Side-chain replacements in a nanobody modelled against a thioredoxin domain-containing protein

The target, from Propionibacteriales, had the sequence MTRLVAGLAAAALLLSACSTAEDEGAGGTAGFVGGDGSVTIIAPEERSEAPALEGETLDGETLSTADFAGQPLIINVWGSWCAPCRAEAPELVKSSEELEGTANFLGINTRDTVAAALAFERSFGIGYPSLHDPDGVLLLEFAQLPPKAIPSTVVIDAEGRVAARVLGEVSASTLKGIVEDVNAS

The starting nanobody had the sequence QVQLVESGGGLVQAGGSLRLSCTASGRTSSLQSMAWFRQAPGKERDRVSAINLKVGRTWYHDSVKGRFTISRDNAKNTVYLQMNSLKPEDTAVYYCAASLNVGEKYPENYKYWGQGTQVTVSS

The predicted pose of the binder on its target:
Amino acid sequence: MTRLVAGLAAAALLLSACSTAEDEGAGGTAGFVGGDGSVTIIAPEERSEAPALEGETLDGETLSTADFAGQPLIINVWGSWCAPCRAEAPELVKSSEELEGTANFLGINTRDTVAAALAFERSFGIGYPSLHDPDGVLLLEFAQLPPKAIPSTVVIDAEGRVAARVLGEVSASTLKGIVEDVNAS
Amino acid sequence: QVQLVESGGGLVQAGGSLRLSCTASGRTSSLQSMAWFRQAPGKERDRVSAINLKVGRTWYHDSVKGRFTISRDNAKNTVYLQMNSLKPEDTAVYYCAASLNVGEKYPENYKYWGQGTQVTVSS
Repeated sequence: MTRLVAGLAAAALLLSACSTAEDEGAGGTAGFVGGDGSVTIIAPEERSEAPALEGETLDGETLSTADFAGQPLIINVWGSWCAPCRAEAPELVKSSEELEGTANFLGINTRDTVAAALAFERSFGIGYPSLHDPDGVLLLEFAQLPPKAIPSTVVIDAEGRVAARVLGEVSASTLKGIVEDVNAS
Repeated sequence: QVQLVESGGGLVQAGGSLRLSCTASGRTSSLQSMAWFRQAPGKERDRVSAINLKVGRTWYHDSVKGRFTISRDNAKNTVYLQMNSLKPEDTAVYYCAASLNVGEKYPENYKYWGQGTQVTVSS
């Protein structure tokens, strides 16, 4: 009877590991696990049309995701308050330079002030626009993203369909690979 | 390769108007957007206005909103900046720029540039 108690203590430690796995669950269903984030790539025949998100940019102009038709569009959800978003920003800038003319970038700046978001953009050299989403409402309309997915990245193909999703930080090399796959399909 | 040629700069009195033109030539089908930047002496080059060449959506810096209008003539590969109610503060070299991407905000993100045209607004 006393030896069964030692086995239960080991099972409790495994339950703690399961809790850690639940914390990763927002990104755990993709084809990549660990490293620079979970990646889901959708085959062309399985892609669905992305919703058109329209809003005001951080500069106060109206912009729609539909304005980017004809090239892949990389949508990145971020906030200046988000430490992993700060760690990711240099990779996004590098990627936007490498993919110039091949793909477009659009941020969704969520639960942030315009002043803080603009300061973040300038400090990292982010040149592409962001929609301002101070209340998180645009994220809810974008049903492919879980509510806790910050940072996260969605790739829209040239036809306006959702082609890939990355939960967590993304690297320039990962985005290059995704855009190559999307353009090849 | 794309070349951009500006025209329409000059000297005008405050309250006056000028129209700038920028004609693109070469491999223009790859262009996604065009913009006007301006640079006063000792200042950084700042974006004044921009236009999406595919859908026609426009952007204006707050300092020129209501006074400046950007437009395009796709048949001529030309973008215009109509500048009304000019102020001495609008005095600068104005540059046409073009990008392979939508919505680029900073000079370093534009691949093609014109030589610039001087606009001088006297009091």

The site spanned the target's Asp59 to Leu63, the helical Asp67, Phe68 and Glu121, the stretch from Glu100 to Asn104, and the loop from Gly125 to Pro129. The nanobody met it chiefly through CDR2 and CDR3, and is numbered sequentially here. Nothing was measured; all structures and outcomes are computed predictions. Each variant was made from, and compared with, the incumbent, the best design so far.

In terms of predicted binding, Arg57→Ala/Leu100→Tyr/Val102→Ile was a large step backward, with no reliable placement. In CDR2, Arg57 had formed a salt bridge with the target's Asp67, which alanine cannot do. In CDR3, Leu100 had rested on the target's Glu100 and Gly101, and Val102 on its Phe68 and Asn104. Bulkier residues may have crowded these spots, but the effects were inseparable.

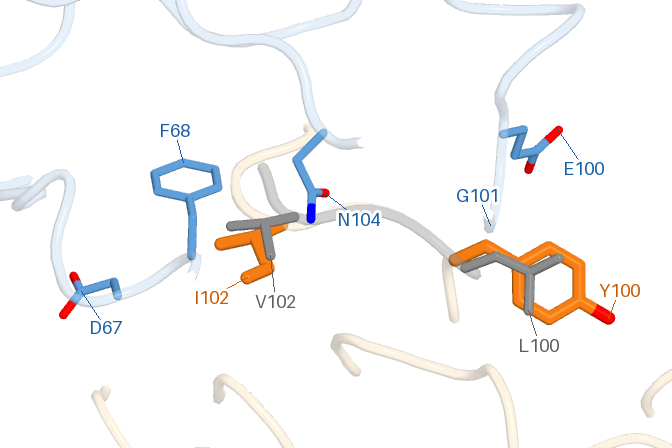
Val102→Ile and Leu100→Tyr near the target's Phe68, Glu100, Gly101 and Asn104, with old side chains gray, new ones orange and target residues blue. Dashes in these pictures mark polar contacts in a single prediction; the text goes by what most predictions agree on, which may be fewer bonds.

Modelled affinity after Gln32→Thr/Arg57→Phe/Lys111→Tyr stood far below the incumbent's, and the docking was uncertain. Gln32, in CDR1, had only grazed the target's Gln71 and Asn104, and Lys111, in CDR3, its Glu100. Removing the charge opposite the target's Asp67 was therefore the likeliest cause.

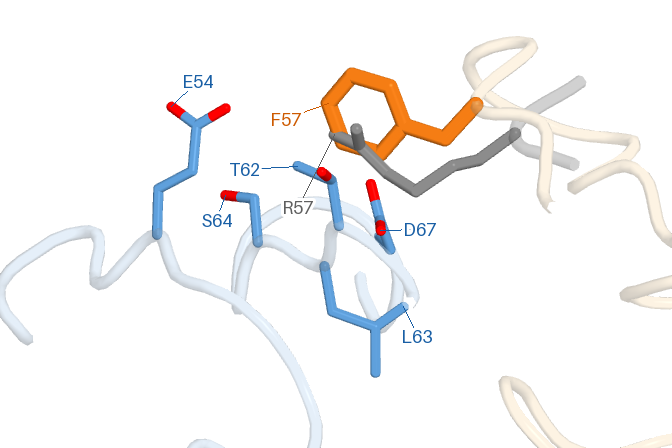
Arg57→Phe near the target's Thr62, Leu63 and Asp67.

Arg57→Thr alone was predicted to be highly detrimental. No dependable complex emerged once a short, neutral side chain replaced the arginine, suggesting that the starting design relied on its pairing with the target's Asp67.

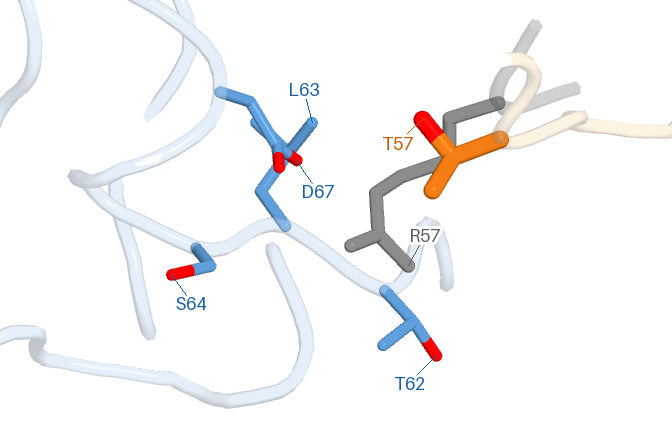
Arg57→Thr beside the target's Leu63, Ser64 and Asp67.

For predicted binding, Arg57→Lys/Tyr106→Trp/Glu108→Asp was a step backward. Lysine kept the salt bridge to the target's Asp67 but not the packing. In CDR3, Tyr106 had lain on the target's Gly127, whereas tryptophan leaned on its Arg122 and hydrogen-bonded to its Ile126 backbone; position 108 made no lasting contact. The binder's Val102 also stopped packing on the target's Asn104. Retaining the charge at 57 was thus not enough in this combination.

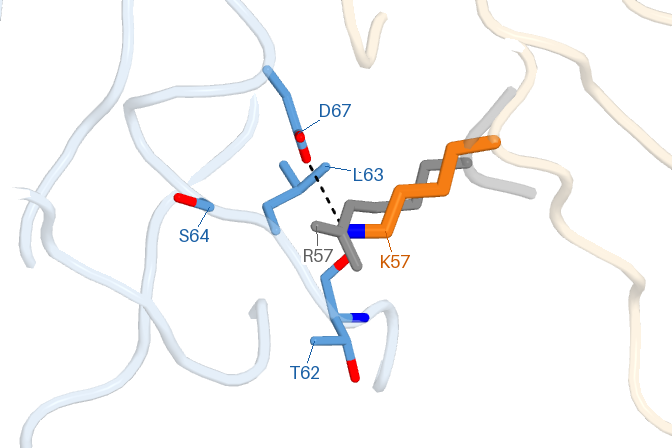
Arg57→Lys near the target's Leu63 and Asp67.

Computed affinity after Asn52→Tyr/Arg57→Gly/Tyr106→Ile stood below the incumbent's. In CDR2, Asn52 had hydrogen-bonded to the backbone of the target's Asp67; tyrosine instead engaged its Glu61 and Leu63. Glycine lost the arginine's contacts, while isoleucine stayed on the target's Gly127. The tyrosine may have partly compensated for the missing arginine.

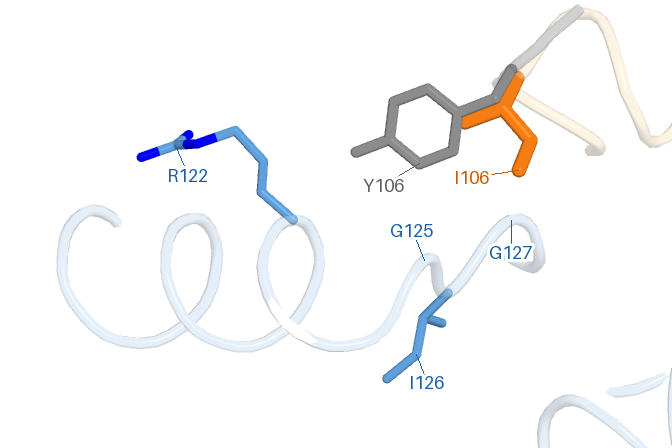
Tyr106→Ile beside the target's Gly125, Ile126 and Gly127.

Asn52→Asp/Arg57→Tyr/Tyr106→Arg was expected to harm binding severely, and its placement was unreliable. It removed a positive charge and added a negative one near the target's Asp67, plausibly causing repulsion, and put a charged residue where a ring had covered the target's Gly127.

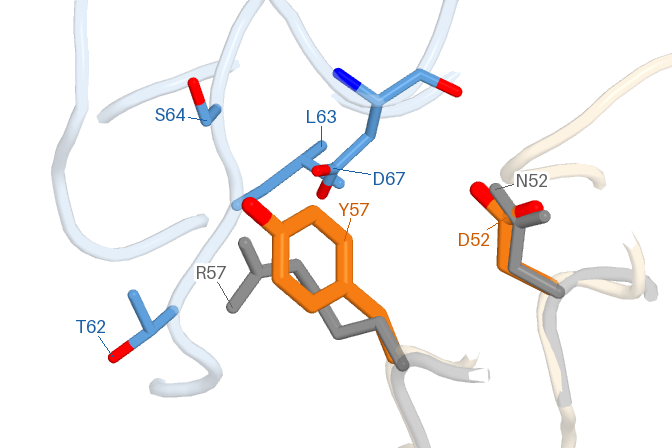
Arg57→Tyr and Asn52→Asp near the target's Leu63 and Asp67, with the variant laid onto the earlier design's pose.

In modelled binding, Val55→Thr/Thr58→Asn/Glu104→Met was an improvement, and it became the incumbent. In CDR3, Glu104 had scarcely reached the target's Gly127 and Tyr128, whereas methionine packed against both. A flexible, nonpolar side chain probably suited this acid-flanked loop better than a carboxylate. In CDR2, Thr55 touched the target's Asp67 more lightly than valine had, and position 58 had no stable contact.

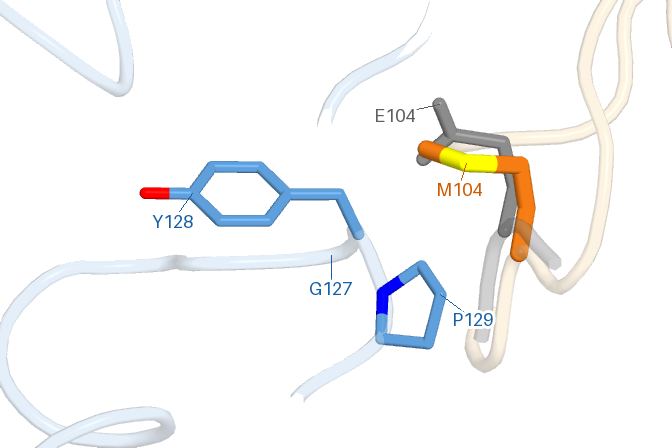
Glu104→Met beside the target's Gly127, Tyr128 and Pro129.

Predicted affinity after Gly103→Leu/Lys105→Arg/Asn109→Thr, all in CDR3, fell far below the incumbent's, without a credible docked structure. Lys105 had formed a salt bridge with the target's Glu121 and a backbone hydrogen bond with its Gly127, on which the binder's Asn109 also rested. Gly103 had lain close to the target's Pro129. Leucine may have been too large there, or arginine a poor fit for the lysine's place.

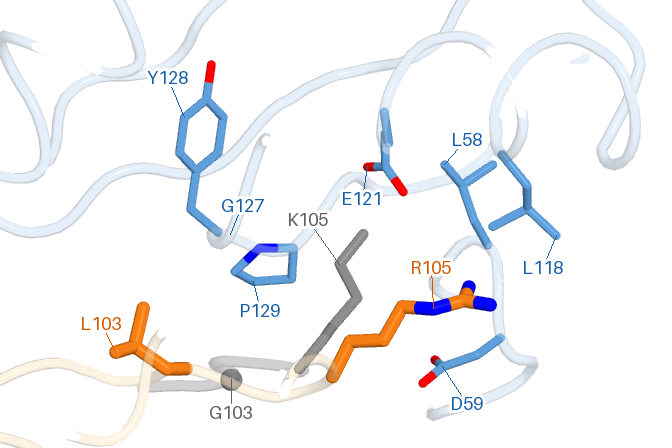
Lys105→Arg and Gly103→Leu near the target's Asp59, Glu121, Gly127 and Pro129.

Met104→Glu was predicted to be strongly detrimental. Packing on the target's Gly127 and Tyr128 dwindled to a light touch. This single reversion isolated the methionine's value and pointed to it as the main source of the earlier gain.

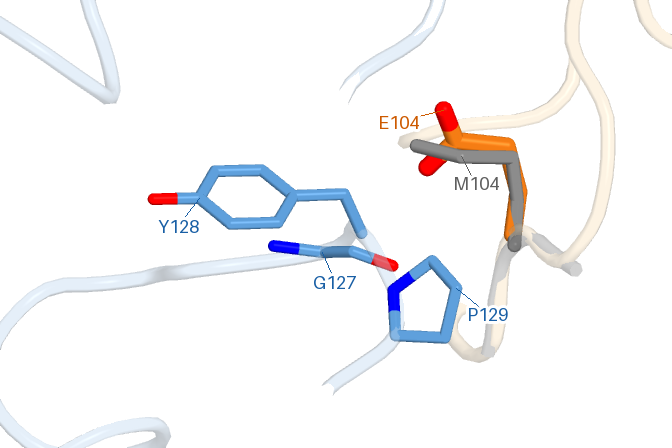
Met104→Glu near the target's Gly127 and Tyr128.

In terms of computed binding, Tyr106→Leu was an improvement and was carried forward. Leucine kept the contact with the target's Gly127 and added one with its Gly125, although a salt bridge from the framework's Arg47 to the target's Glu61 disappeared. Glycines leave backbone exposed, and a compact aliphatic group may have settled onto it more easily than a ring.

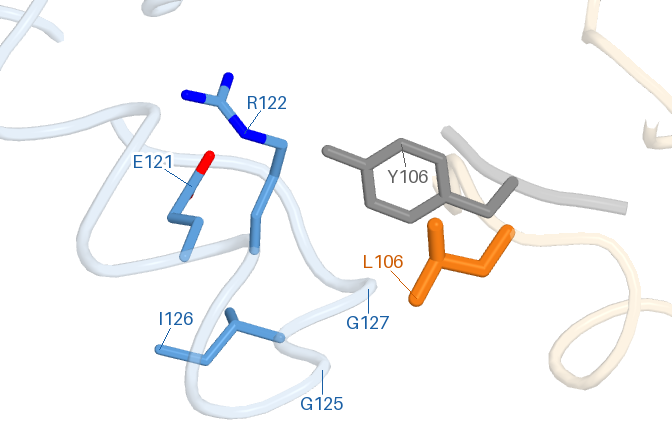
Tyr106→Leu beside the target's Gly125, Ile126 and Gly127.

Predicted affinity after Arg57→Thr, now in this newer background, stood about level with that of the incumbent, which was retained. Arginine's salt bridge to the target's Asp67 and contacts with its Thr62 and Leu63 were lost, but the binder's Thr57 and Thr55 both hydrogen-bonded to that aspartate. These bonds, with the improved CDR3 packing, may explain why a once damaging replacement was tolerated.

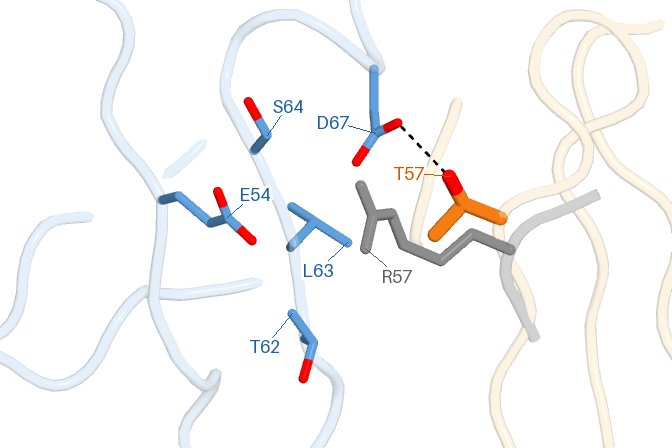
Arg57→Thr near the target's Thr62, Leu63 and Asp67.

Leu100→Thr was expected to weaken binding greatly. Leucine had covered the target's Glu100 and Gly101, whereas threonine only brushed the glutamate. The binder's Asn101 also lost its hydrogen bond to the target's Asn104, and Val102 its packing there, so the leucine appeared to brace the neighbouring stretch of CDR3.

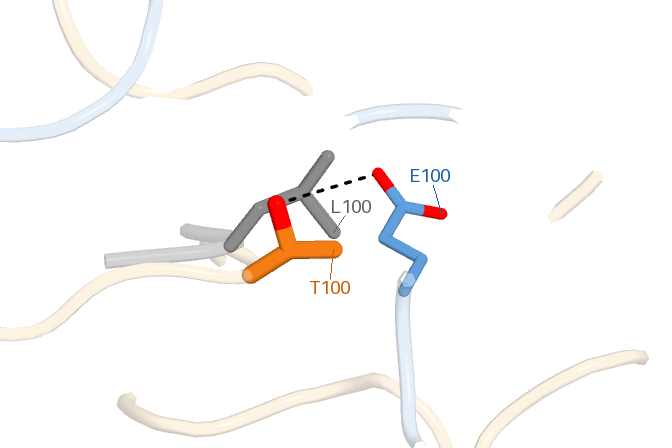
Leu100→Thr near the target's Glu100, with the old binder laid onto the new pose.

For modelled binding, Val102→Leu/Met104→Leu/Leu106→Gln was a major setback, leaving no trustworthy complex. It reshaped the side chains facing the target's Phe68 and Tyr128 and made the one over its Gly125 polar. Any of these changes could have been responsible.

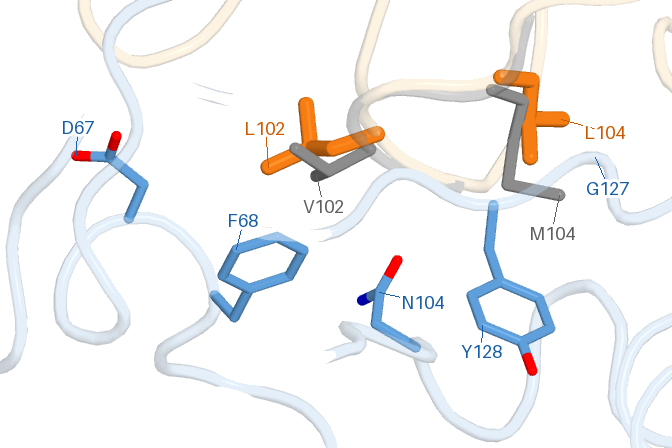
Val102→Leu and Met104→Leu near the target's Phe68, Asn104, Gly127 and Tyr128.

Computed affinity after Val102→Ala/Met104→Arg/Asn109→Ser stood far below the incumbent's. Arg104 formed salt bridges with the target's Asp59 and Glu121, but the nanobody shifted. Ala102 kept contact with the target's Phe68 while losing both packing and a backbone hydrogen bond at its Asn104; Ser109 had no lasting partner, and the binder's Arg57 stopped packing on the target's Leu63 and Asp67. The new charge pairs apparently could not offset the lost fit.

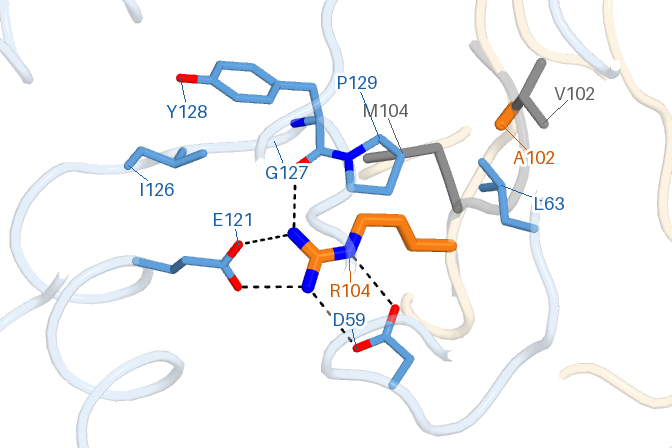
Met104→Arg and Val102→Ala near the target's Asp59, Glu121, Tyr128 and Pro129, with the old binder laid onto the new pose.

Ser33→Asp/Asn58→Thr/Gly103→Ala was predicted to be beneficial and was adopted. Where glycine had only skimmed the target's Gly127 and Pro129, alanine packed on its Leu63 and Pro129, presumably filling a small hydrophobic gap. Neither Asp33, in CDR1, nor the restored Thr58 made steady contact, making alanine the likeliest contributor, though it was not tested alone.

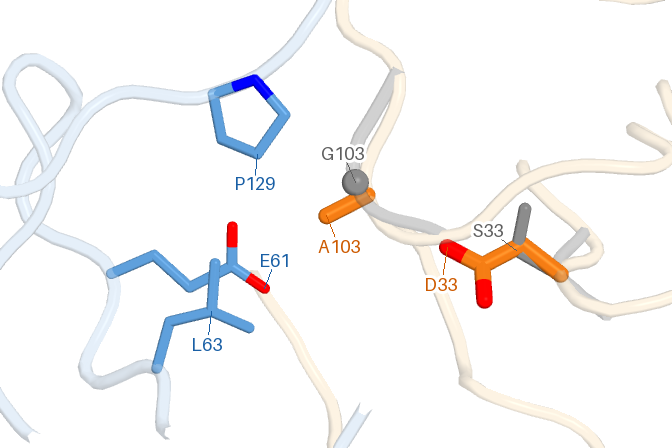
Gly103→Ala and Ser33→Asp, with the target's Glu61, Leu63 and Pro129.

This variant was the best overall, with a confidently modelled interface and far better predicted binding than the start. It carried Ser33→Asp/Val55→Thr/Gly103→Ala/Glu104→Met/Tyr106→Leu, and its sequence was QVQLVESGGGLVQAGGSLRLSCTASGRTSSLQDMAWFRQAPGKERDRVSAINLKTGRTWYHDSVKGRFTISRDNAKNTVYLQMNSLKPEDTAVYYCAASLNVAMKLPENYKYWGQGTQVTVSS

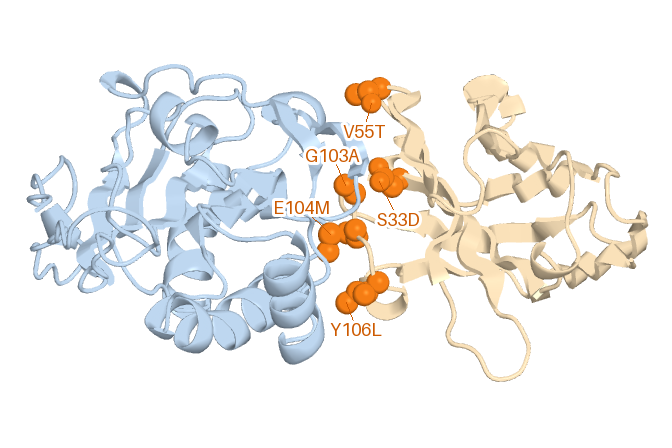
The final complex, with the target pale blue, the binder pale orange and the side chains that differ from the start as orange spheres.

The predictions favored a binder anchored by CDR3 positions 100 to 106. Nonpolar side chains of suitable size did the packing: Leu100 on the target's Glu100 and Gly101, Val102 on its Phe68 and Asn104, Ala103 on its Leu63 and Pro129, Met104 on its Gly127 and Tyr128, and Leu106 on its Gly125 and Gly127. Between them, Asn101 supplied hydrogen bonds around the target's Asn104, and Lys105 paired with its Asp59 and Glu121. In CDR2, Trp59 lay on the target's Glu61, and position 57 called for a partner to its Asp67, either arginine or, in the improved background, threonine. The models disfavored glutamate at 104 and threonine at 100 and, less certainly because other replacements accompanied them, arginine at 104, bulk at 103 and any change from valine at 102.